Researcher: The target is the Holliday junction branch migration complex subunit RuvA, from Actinomycetota.

Target sequence: MISTVTGTIRSLSMDKLVIEVGGVGLSVLINPPTSAGLTLGSQSTLYTSLVVREDSLTLFGFLTEEVRNLFELVQTVSGVGPKVALSIMGALTPEDLARAISQEDTSAIERVPGIGKKGAQRMILELKGKLSDLSSSATYKGHQPPWREQLLSALVSLGFSPKESDSAISYVVNDLHGNDQDPASMELSELLKLALASGKSSRG

Starting minibinder: NRKTILLILYLILYEALAEFFRRRFRRFRRARRRGGPGPGPDPDDFFADDPDEDEDEVERRFERRFRRSARRFEQRFLALLAQ

A model of the two together, with the target as the first chain:
Amino acid sequence: MISTVTGTIRSLSMDKLVIEVGGVGLSVLINPPTSAGLTLGSQSTLYTSLVVREDSLTLFGFLTEEVRNLFELVQTVSGVGPKVALSIMGALTPEDLARAISQEDTSAIERVPGIGKKGAQRMILELKGKLSDLSSSATYKGHQPPWREQLLSALVSLGFSPKESDSAISYVVNDLHGNDQDPASMELSELLKLALASGKSSRG
Amino acid sequence: NRKTILLILYLILYEALAEFFRRRFRRFRRARRRGGPGPGPDPDDFFADDPDEDEDEVERRFERRFRRSARRFEQRFLALLAQ
Repeated sequence: MISTVTGTIRSLSMDKLVIEVGGVGLSVLINPPTSAGLTLGSQSTLYTSLVVREDSLTLFGFLTEEVRNLFELVQTVSGVGPKVALSIMGALTPEDLARAISQEDTSAIERVPGIGKKGAQRMILELKGKLSDLSSSATYKGHQPPWREQLLSALVSLGFSPKESDSAISYVVNDLHGNDQDPASMELSELLKLALASGKSSRG
Repeated sequence: NRKTILLILYLILYEALAEFFRRRFRRFRRARRRGGPGPGPDPDDFFADDPDEDEDEVERRFERRFRRSARRFEQRFLALLAQ
């Protein structure tokens, strides 16, 4: 319920924002990585999760559907509430979390504020096998190159969906590999130009 | 436009709140029917088990808590609408 919110960012801090939709300002709790991907005054789409308690109704917001879905998934683990879940998504990328679970790396998970040894072990046990969706588009066994993060950020800023962004990045990688070019040595403007060429082609 | 969006939000959030209380009541009733020890001590669980209460008394208690939360939510909504 309330899965996305699109509007203008009217207030933005490290842990909260206000997004205005049709004259209504919605307060949304976020984490530092989400805050870093947003700009005060810009129109943005947030992927949200509504948390209901006896005395509160709280929206949590993320930049991608993948991170929002993980926020909800980790809360299925006993002892993981919304506050801890927000910390997990702020400390570990989806790739880092998937790697920690598959490699049973309790130490990586314990570093998240609010998670002890038993909590980390429980997360590994209960989430094993449930994170397979995170491996569908990228190699989660390795790190992501800085150029890829820069290109993804640029595409998201231009309004590309996660699916569209993944397709565009894959096109760029395939094109550059065919020409023996290293994306890490190229300017972001050149990478973006290639990515937009794939988007233009795929949209007709 | 603003009033329409606020009304839609109110209806959505009211149903979310109602579902929260219904889910809590069903979980409590299911646990009680199994006859095991009550759920472990959860300080966030607003519902304390009183073995002297029958199911109708428990249901009425959940309904009272829901109505209280709903009144607080409605008052906040009316304040927003007045802005």

Modeller: Every structure and outcome here is a prediction, with no measured affinity behind it.

Researcher: The first step is Gly38→Pro in the binder. My colleague expects weaker binding than the starting design, our initial template. Do you?

Modeller: No, predicted binding is comparable, so the template stays. Proline is more rigid than glycine, but neither keeps up any contact with the target from this loop position.

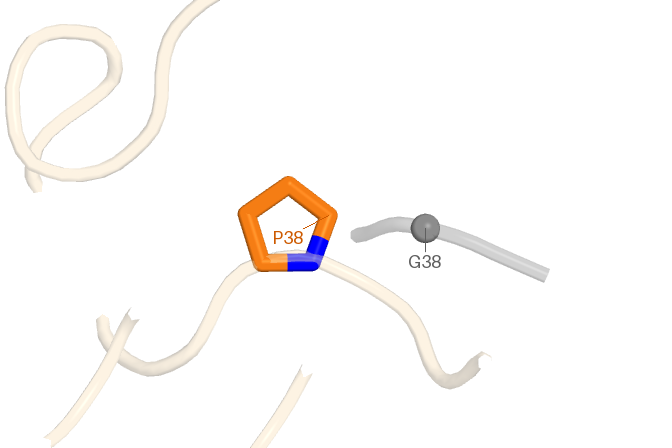
Gly38→Pro, with the old binder laid onto the new pose and no target residue near enough to draw; close-ups show old side chains gray, new ones orange and target residues blue. Throughout, dashed lines are the polar contacts of just the one model drawn; the discussion ignores those that don't recur across predictions.

Researcher: Would Ile5→Thr/Arg24→Asp/Phe46→Leu/Glu55→Asp loosen the binder's grip?

Modeller: No, the predicted grip is about the same, and the template stands. In helix 1, Ile5 rests on the target's Gly22 and Val24; threonine keeps the Val24 contact and hydrogen-bonds to the Gly22 backbone. The binder's Arg72 gains a salt bridge to target Asp55, while loop position 46 lets go of target Glu54. Gains and losses may cancel. Binder positions 24 and 55 stay out of contact.

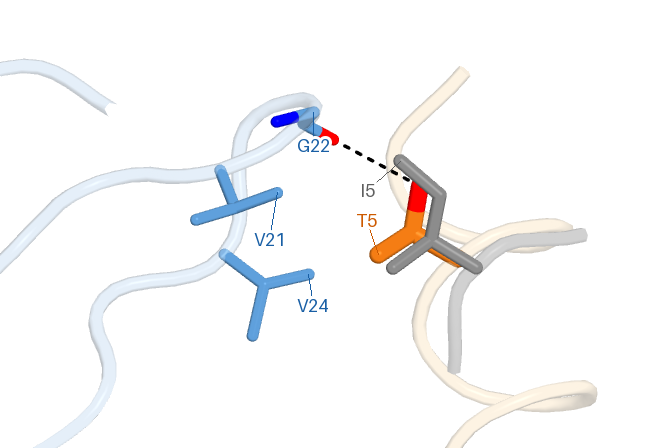
Ile5→Thr beside target Val21, Gly22 and Val24.

Researcher: What verdict would you give Phe20→Ile/Phe73→Tyr/Arg76→Ala?

Modeller: Very unfavourable: predicted binding falls sharply, and the variant cannot be placed reliably. In helix 1, Phe20 covers the target's Val52, Arg53 and Glu54. In helix 2, Phe73 meets target Leu57 and Arg76 grazes target Asp55. Isoleucine may cover too little of its patch, but the three changes cannot be separated.

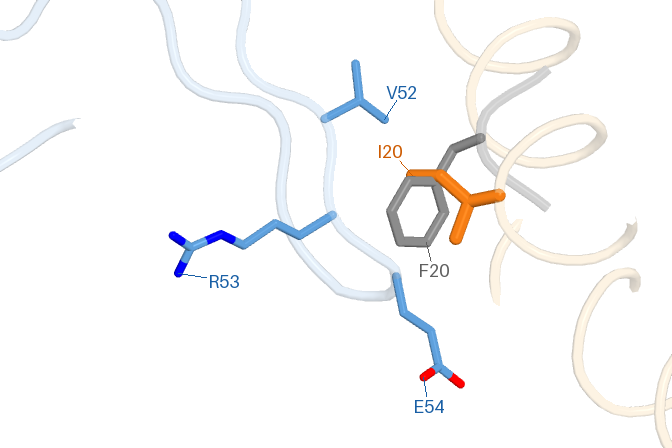
Phe20→Ile with target Val52, Arg53 and Glu54.

Researcher: Is binding preserved, improved or reduced following Ile12→Val/Ala16→Pro/Leu17→Val/Phe21→Tyr?

Modeller: Greatly reduced in the prediction, with no dependable pose. All four lie on helix 1's contact face: Ile12 against the target's Met1 and Ile2, Phe21 against its Glu54, and Ala16 and Leu17 lightly touching around its Val52. Proline disrupts helical hydrogen bonding, making it a plausible but unproven culprit.

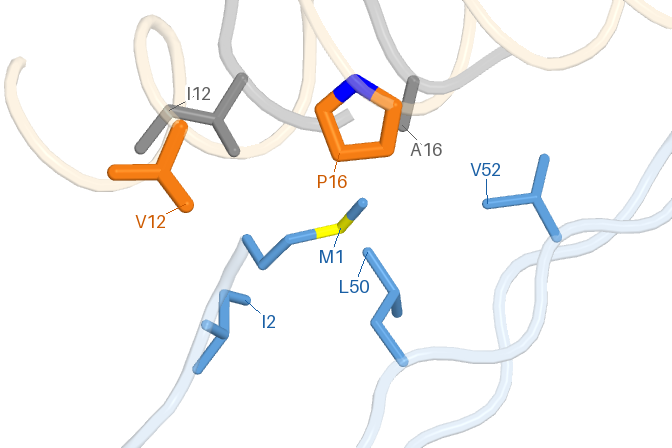
Ile12→Val and Ala16→Pro near target Met1, Ile2, Leu50 and Val52.

Researcher: My colleague thinks Leu13→Lys/Arg68→Lys/Arg76→Glu binds more poorly than the template. Do you agree?

Modeller: Yes, predicted binding is far poorer, and the binder's position becomes uncertain. Leu13 nestles against the target's Leu50 and Leu57, a hydrophobic patch where a charge is probably costly. The two arginines only brush target Glu54 and Asp55, though an acid at 76 could add repulsion.

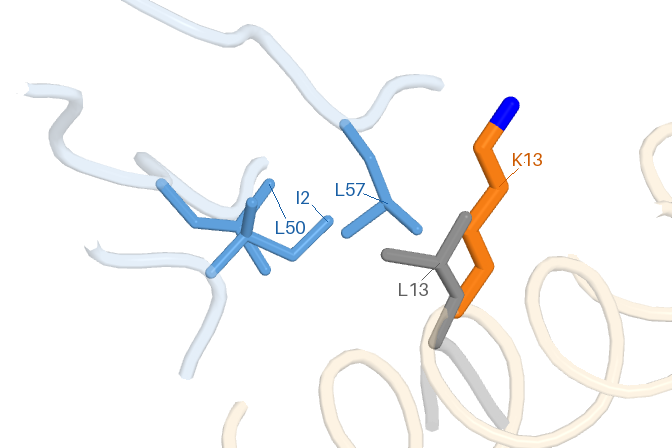
Leu13→Lys among target Ile2, Leu50 and Leu57.

Researcher: Would Phe21→Arg alone cost the binder its grip?

Modeller: Yes, the predicted grip loosens drastically, leaving no trustworthy pose. Phe21 lies against target Glu54, so a positive charge might look attractive. I infer that the ring's packing, perhaps within the binder too, is worth more than a possible salt bridge.

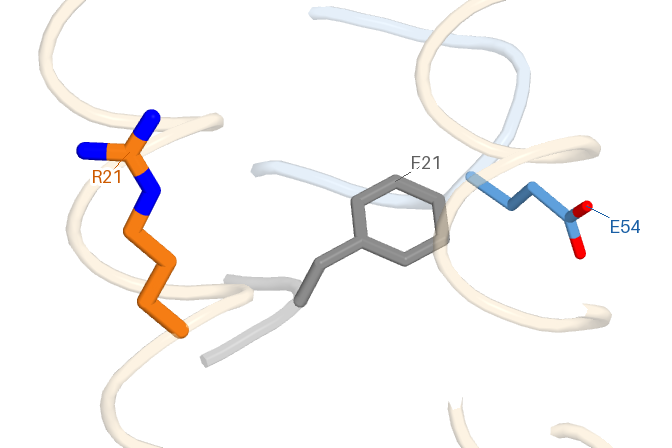
Phe21→Arg by target Glu54, with the variant laid onto the earlier pose.

Researcher: What is your verdict on Leu17→Val?

Modeller: Unfavourable; predicted binding goes down. Leu17 skims the target's Val52, Arg53 and Glu54, whereas valine settles against its Leu57, and binder Arg72 pairs with target Asp55. Those gains don't explain the decline. Valine's short, branched side chain may suit the helix less well.

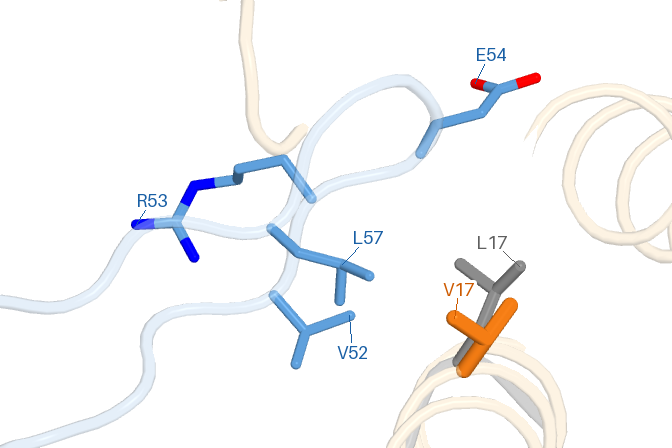
Leu17→Val with target Val52, Arg53, Glu54 and Leu57.

Researcher: How does binding fare following Lys3→Arg/Ile5→Thr/Asp45→Gly/Glu74→Arg?

Modeller: It is predicted to improve, and this becomes the template. Only position 5 holds a steady target contact: threonine again keeps the packing on Val24 and bonds to the Gly22 backbone, which suits a spot where hydrophobic surface adjoins exposed backbone. But the same change came in a neutral step earlier, so it cannot take sole credit. The others may act through the binder's fold or overall charge.

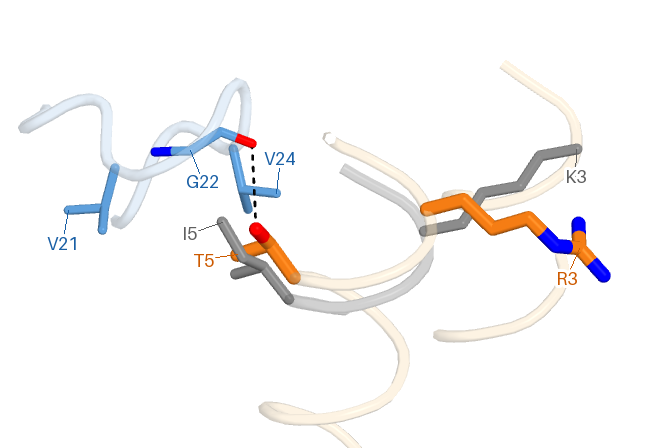
Ile5→Thr and Lys3→Arg, with target Val21, Gly22 and Val24.

Researcher: My colleague suspects Phe21→Lys binds more poorly than this template. Your opinion?

Modeller: The prediction agrees: far more poorly, with no convincing placement. Lysine, like arginine, fails to replace the ring against target Glu54. Two single changes now suggest that this position needs hydrophobic bulk more than a complementary charge.

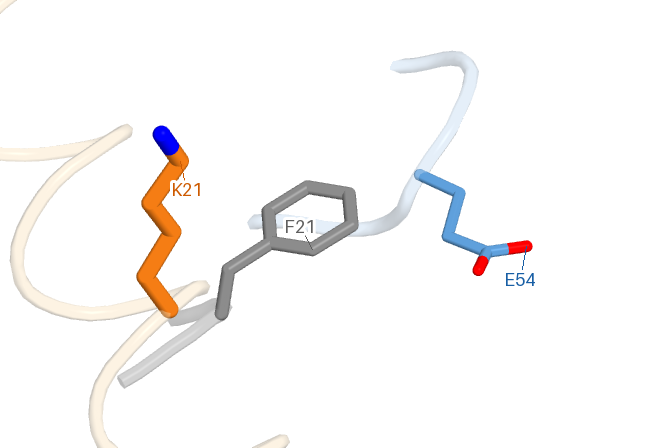
Phe21→Lys next to target Glu54.

Researcher: Would Leu9→Val/Phe21→Arg/Asp44→Trp lose grip on the target?

Modeller: Yes, severely in the prediction, and no clear pose emerges. Valine shortens helix 1's reach toward target Val24, and tryptophan enlarges a loop residue that grazes target Arg53. Since Phe21→Arg was so damaging alone, we learn little about either.

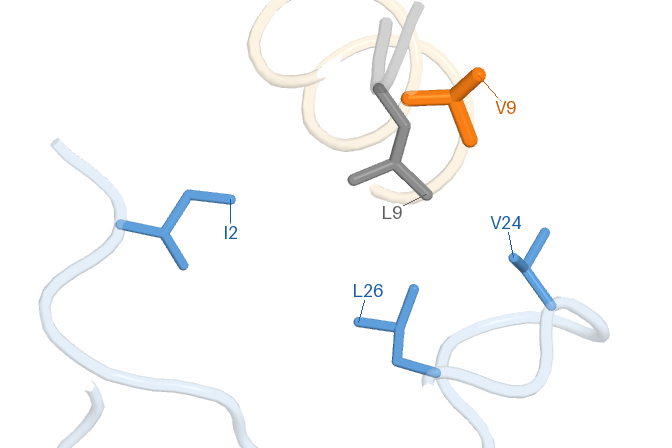
Leu9→Val near target Ile2, Val24 and Leu26.

Researcher: What verdict does Phe20→Trp/Asp44→Tyr/Arg65→His/Ser69→Thr get?

Modeller: Unfavourable; computed binding drops. Tryptophan keeps phenylalanine's packing and adds a hydrogen bond to the target's Val52 backbone, while Tyr44 bonds to target Glu54. However, helix 2 gives up both Arg65's salt bridge to Glu54 and Ser69's bond to its backbone. Those losses may outweigh the gains.

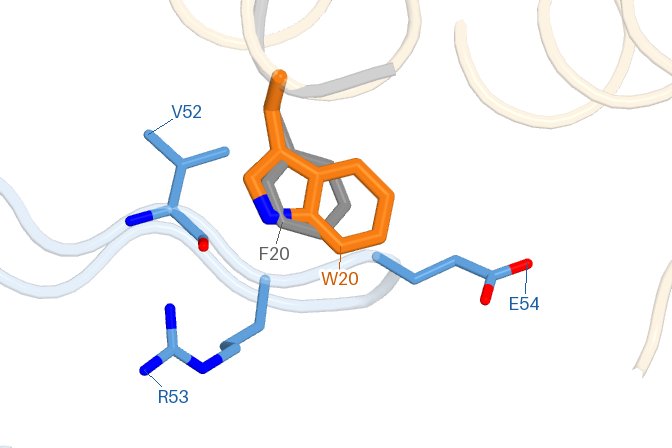
Phe20→Trp against target Val52, Arg53 and Glu54.

Researcher: Is binding preserved, improved or reduced by Phe20→Tyr?

Modeller: Improved, as modelled, so it joins the template. The ring stays on the target's Val52 and Arg53 but leaves Glu54. The binder's loop now engages: Pro43 and Asp44 press on Arg53, and Asp44 hydrogen-bonds to the Glu54 backbone. The new hydroxyl shows no bond to the target, so the benefit may be indirect, with a more polar ring edge accommodating the loop.

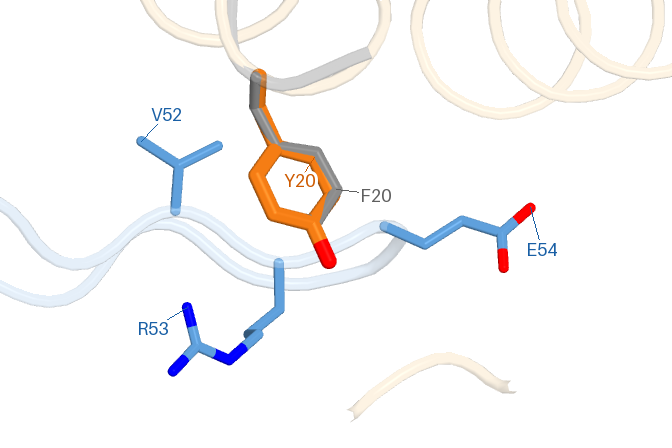
Phe20→Tyr with target Val52, Arg53 and Glu54, the old binder laid onto the new pose.

Researcher: Is my colleague right to expect poorer binding from Glu15→Phe/Pro43→Arg/Arg65→Glu/Arg68→Leu?

Modeller: Yes, the predicted loss is large. Glu65 puts a negative charge beside target Glu54 where there was a salt bridge. Position 43 leaves target Arg53, and the binder's Asp44, Ser69 and position 68 all lose contacts with Glu54. Position 15 touches nothing steadily. Repulsion and a displaced loop probably both contribute.

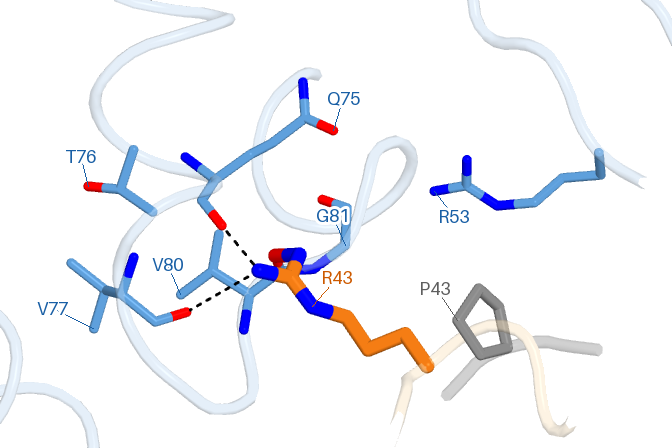
Pro43→Arg with target Arg53, Gln75, Thr76, Val77, Val80 and Gly81.

Researcher: Would the grip slacken with Ile8→Phe/Leu11→Gln/Tyr20→Glu/Phe73→Tyr?

Modeller: Yes, the modelled grip is much looser. Tyr73 goes beyond phenylalanine's contact with target Leu57, bonding to the backbone of Arg53, Ser56 and Leu57. Yet Glu20 holds only target Val52, the binder's loop leaves Arg53, and its Arg24 comes near that like charge. Binder Arg2 also slips off target Gly23, while positions 8 and 11 remain out of contact. Extra hydrogen bonds apparently cannot make up for the disturbed packing.

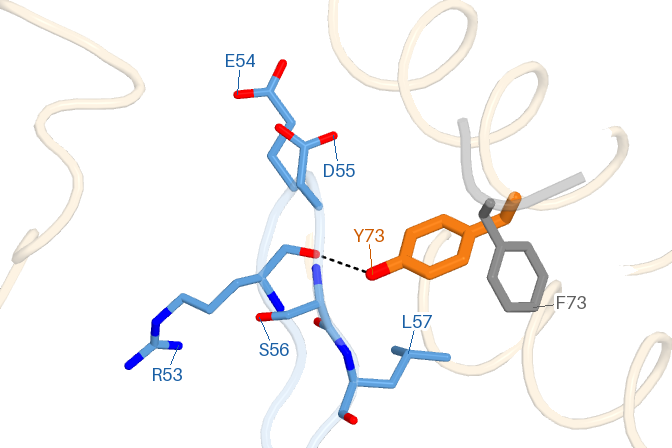
Phe73→Tyr alongside target Arg53, Glu54, Asp55, Ser56 and Leu57.

Researcher: And your verdict on Leu17→Lys/Arg23→Glu/Phe46→Leu?

Modeller: Favourable; predicted binding rises, and all three enter the template. Where leucine only skimmed the surface, Lys17 hydrogen-bonds to the target's Glu54 backbone. A long, positive side chain plausibly suits this acidic loop, offering a bond valine could not. Binder Glu23 makes no steady contact and Leu46 just brushes Glu54, so lysine is the likeliest contributor, though it is never tried alone.

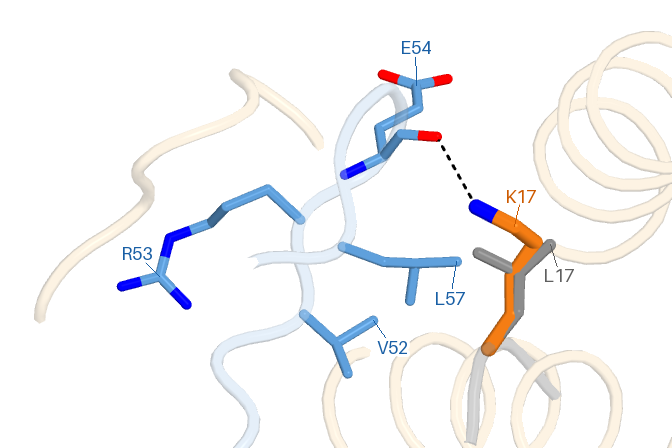
Leu17→Lys with target Val52, Arg53, Glu54 and Leu57, the old binder laid onto the new pose.

Researcher: Does Arg2→Ser/Thr4→Ser/Asp44→Met preserve, improve or reduce binding?

Modeller: It sharply reduces predicted binding. At the start of helix 1, Ser2 still touches target Gly23 but loses Arg2's backbone-to-backbone bond with Gly22. Met44 abandons aspartate's hold on target Arg53 and Glu54, and Pro43 comes away too. Position 4 makes no contact. Asp44 seems useful despite lying near the like-charged Glu54, although two sites weaken at once here.

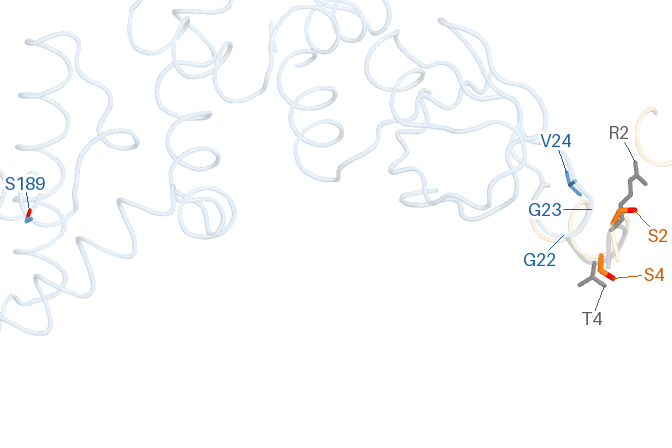
Arg2→Ser and Thr4→Ser with target Gly22, Gly23, Val24 and Ser189.

Researcher: My colleague expects Thr4→Leu/Tyr20→Trp/Arg72→Asn to bind more poorly than the template. Would you?

Modeller: Yes, predicted binding is weaker. Tryptophan again bonds to the target's Val52 backbone, but the binder's Pro43 and Asp44 leave Arg53, and Asp44 loses its bond to Glu54. The larger ring may crowd the loop. Asn72 also forfeits the salt bridge to target Asp55, so the cause may be shared. Leu4 stays clear of the target.

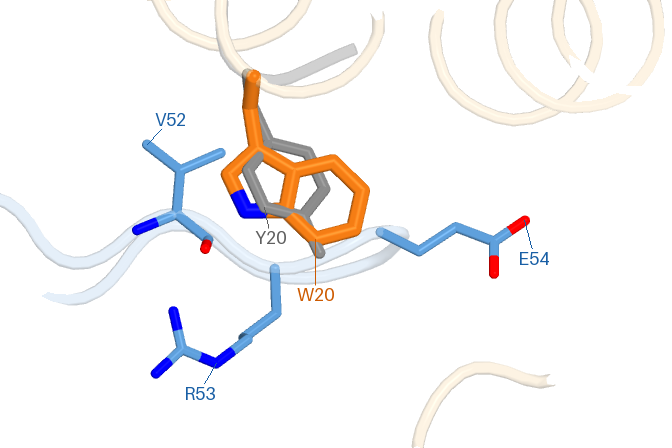
Tyr20→Trp beside target Val52, Arg53 and Glu54.

Researcher: Would Arg2→Asn/Leu13→Gln/Arg65→Asp/Phe73→Met loosen the grip?

Modeller: Yes, greatly, according to the prediction. Asn2 loses the backbone bond to target Gly22, Gln13 keeps target Leu57 but loses Leu50, and Asp65 replaces attraction to target Glu54 with likely repulsion. Binder Asp44 disengages as well. Met73 retains the Leu57 contact, and the binder's Leu9 and Lys17 find new ones, apparently too little to compensate.

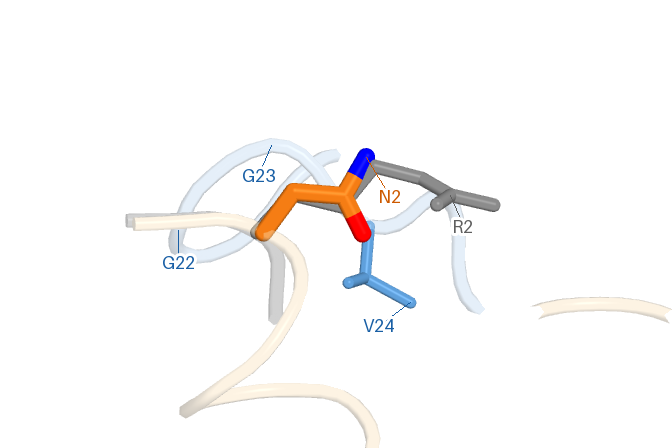
Arg2→Asn near target Gly22, Gly23 and Val24.

Researcher: Which design comes out best overall?

Modeller: The template carrying Lys3→Arg/Ile5→Thr/Leu17→Lys/Phe20→Tyr/Arg23→Glu/Asp45→Gly/Phe46→Leu/Glu74→Arg. It is predicted to bind far better than the start, with a confidently modelled interface.

Final sequence: NRRTTLLILYLILYEAKAEYFRERFRRFRRARRRGGPGPGPDPDGLFADDPDEDEDEVERRFERRFRRSARRFRQRFLALLAQ

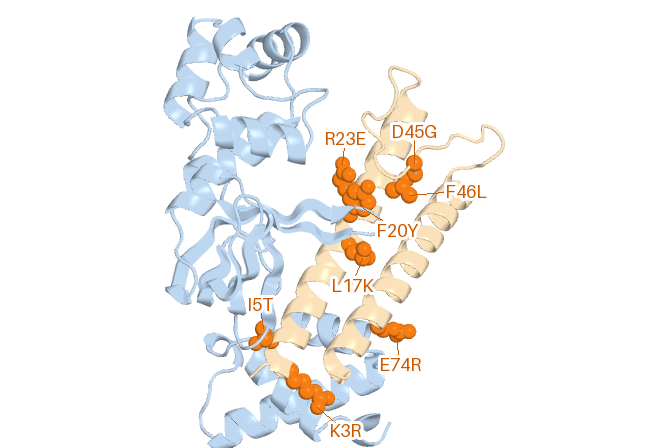
The whole final complex, with the target pale blue, the binder pale orange and side chains that differ from the start as orange spheres.

Researcher: What does this target want from a binder?

Modeller: The predictions favour a hydrophobic face on helix 1: Leu6 and Leu9 on the target's Val24, Ile12 and Ala16 by its Met1, and Leu13 on its Leu50 and Leu57, supported by Phe73 from helix 2. At one end, the binder's Arg2 and Thr5 bond to the target's Gly22 backbone.

Around the target's Val52 to Asp55, they favour aromatic rings at binder positions 20 and 21, with tyrosine at 20, surrounded by polar partners. Lys17, Asp44 and Ser69 bond to the Glu54 backbone, Arg65 and Arg72 pair with Glu54 and Asp55, and Pro43 rests on Arg53.

They argue most clearly against lysine or arginine at 21 and valine at 17, each tried alone. Combined changes also caution against acids at 65, polar residues at 13, proline within helix 1, and either losing or enlarging the ring at 20. A new hydrogen bond seldom seems to pay when established contacts are lost along with it.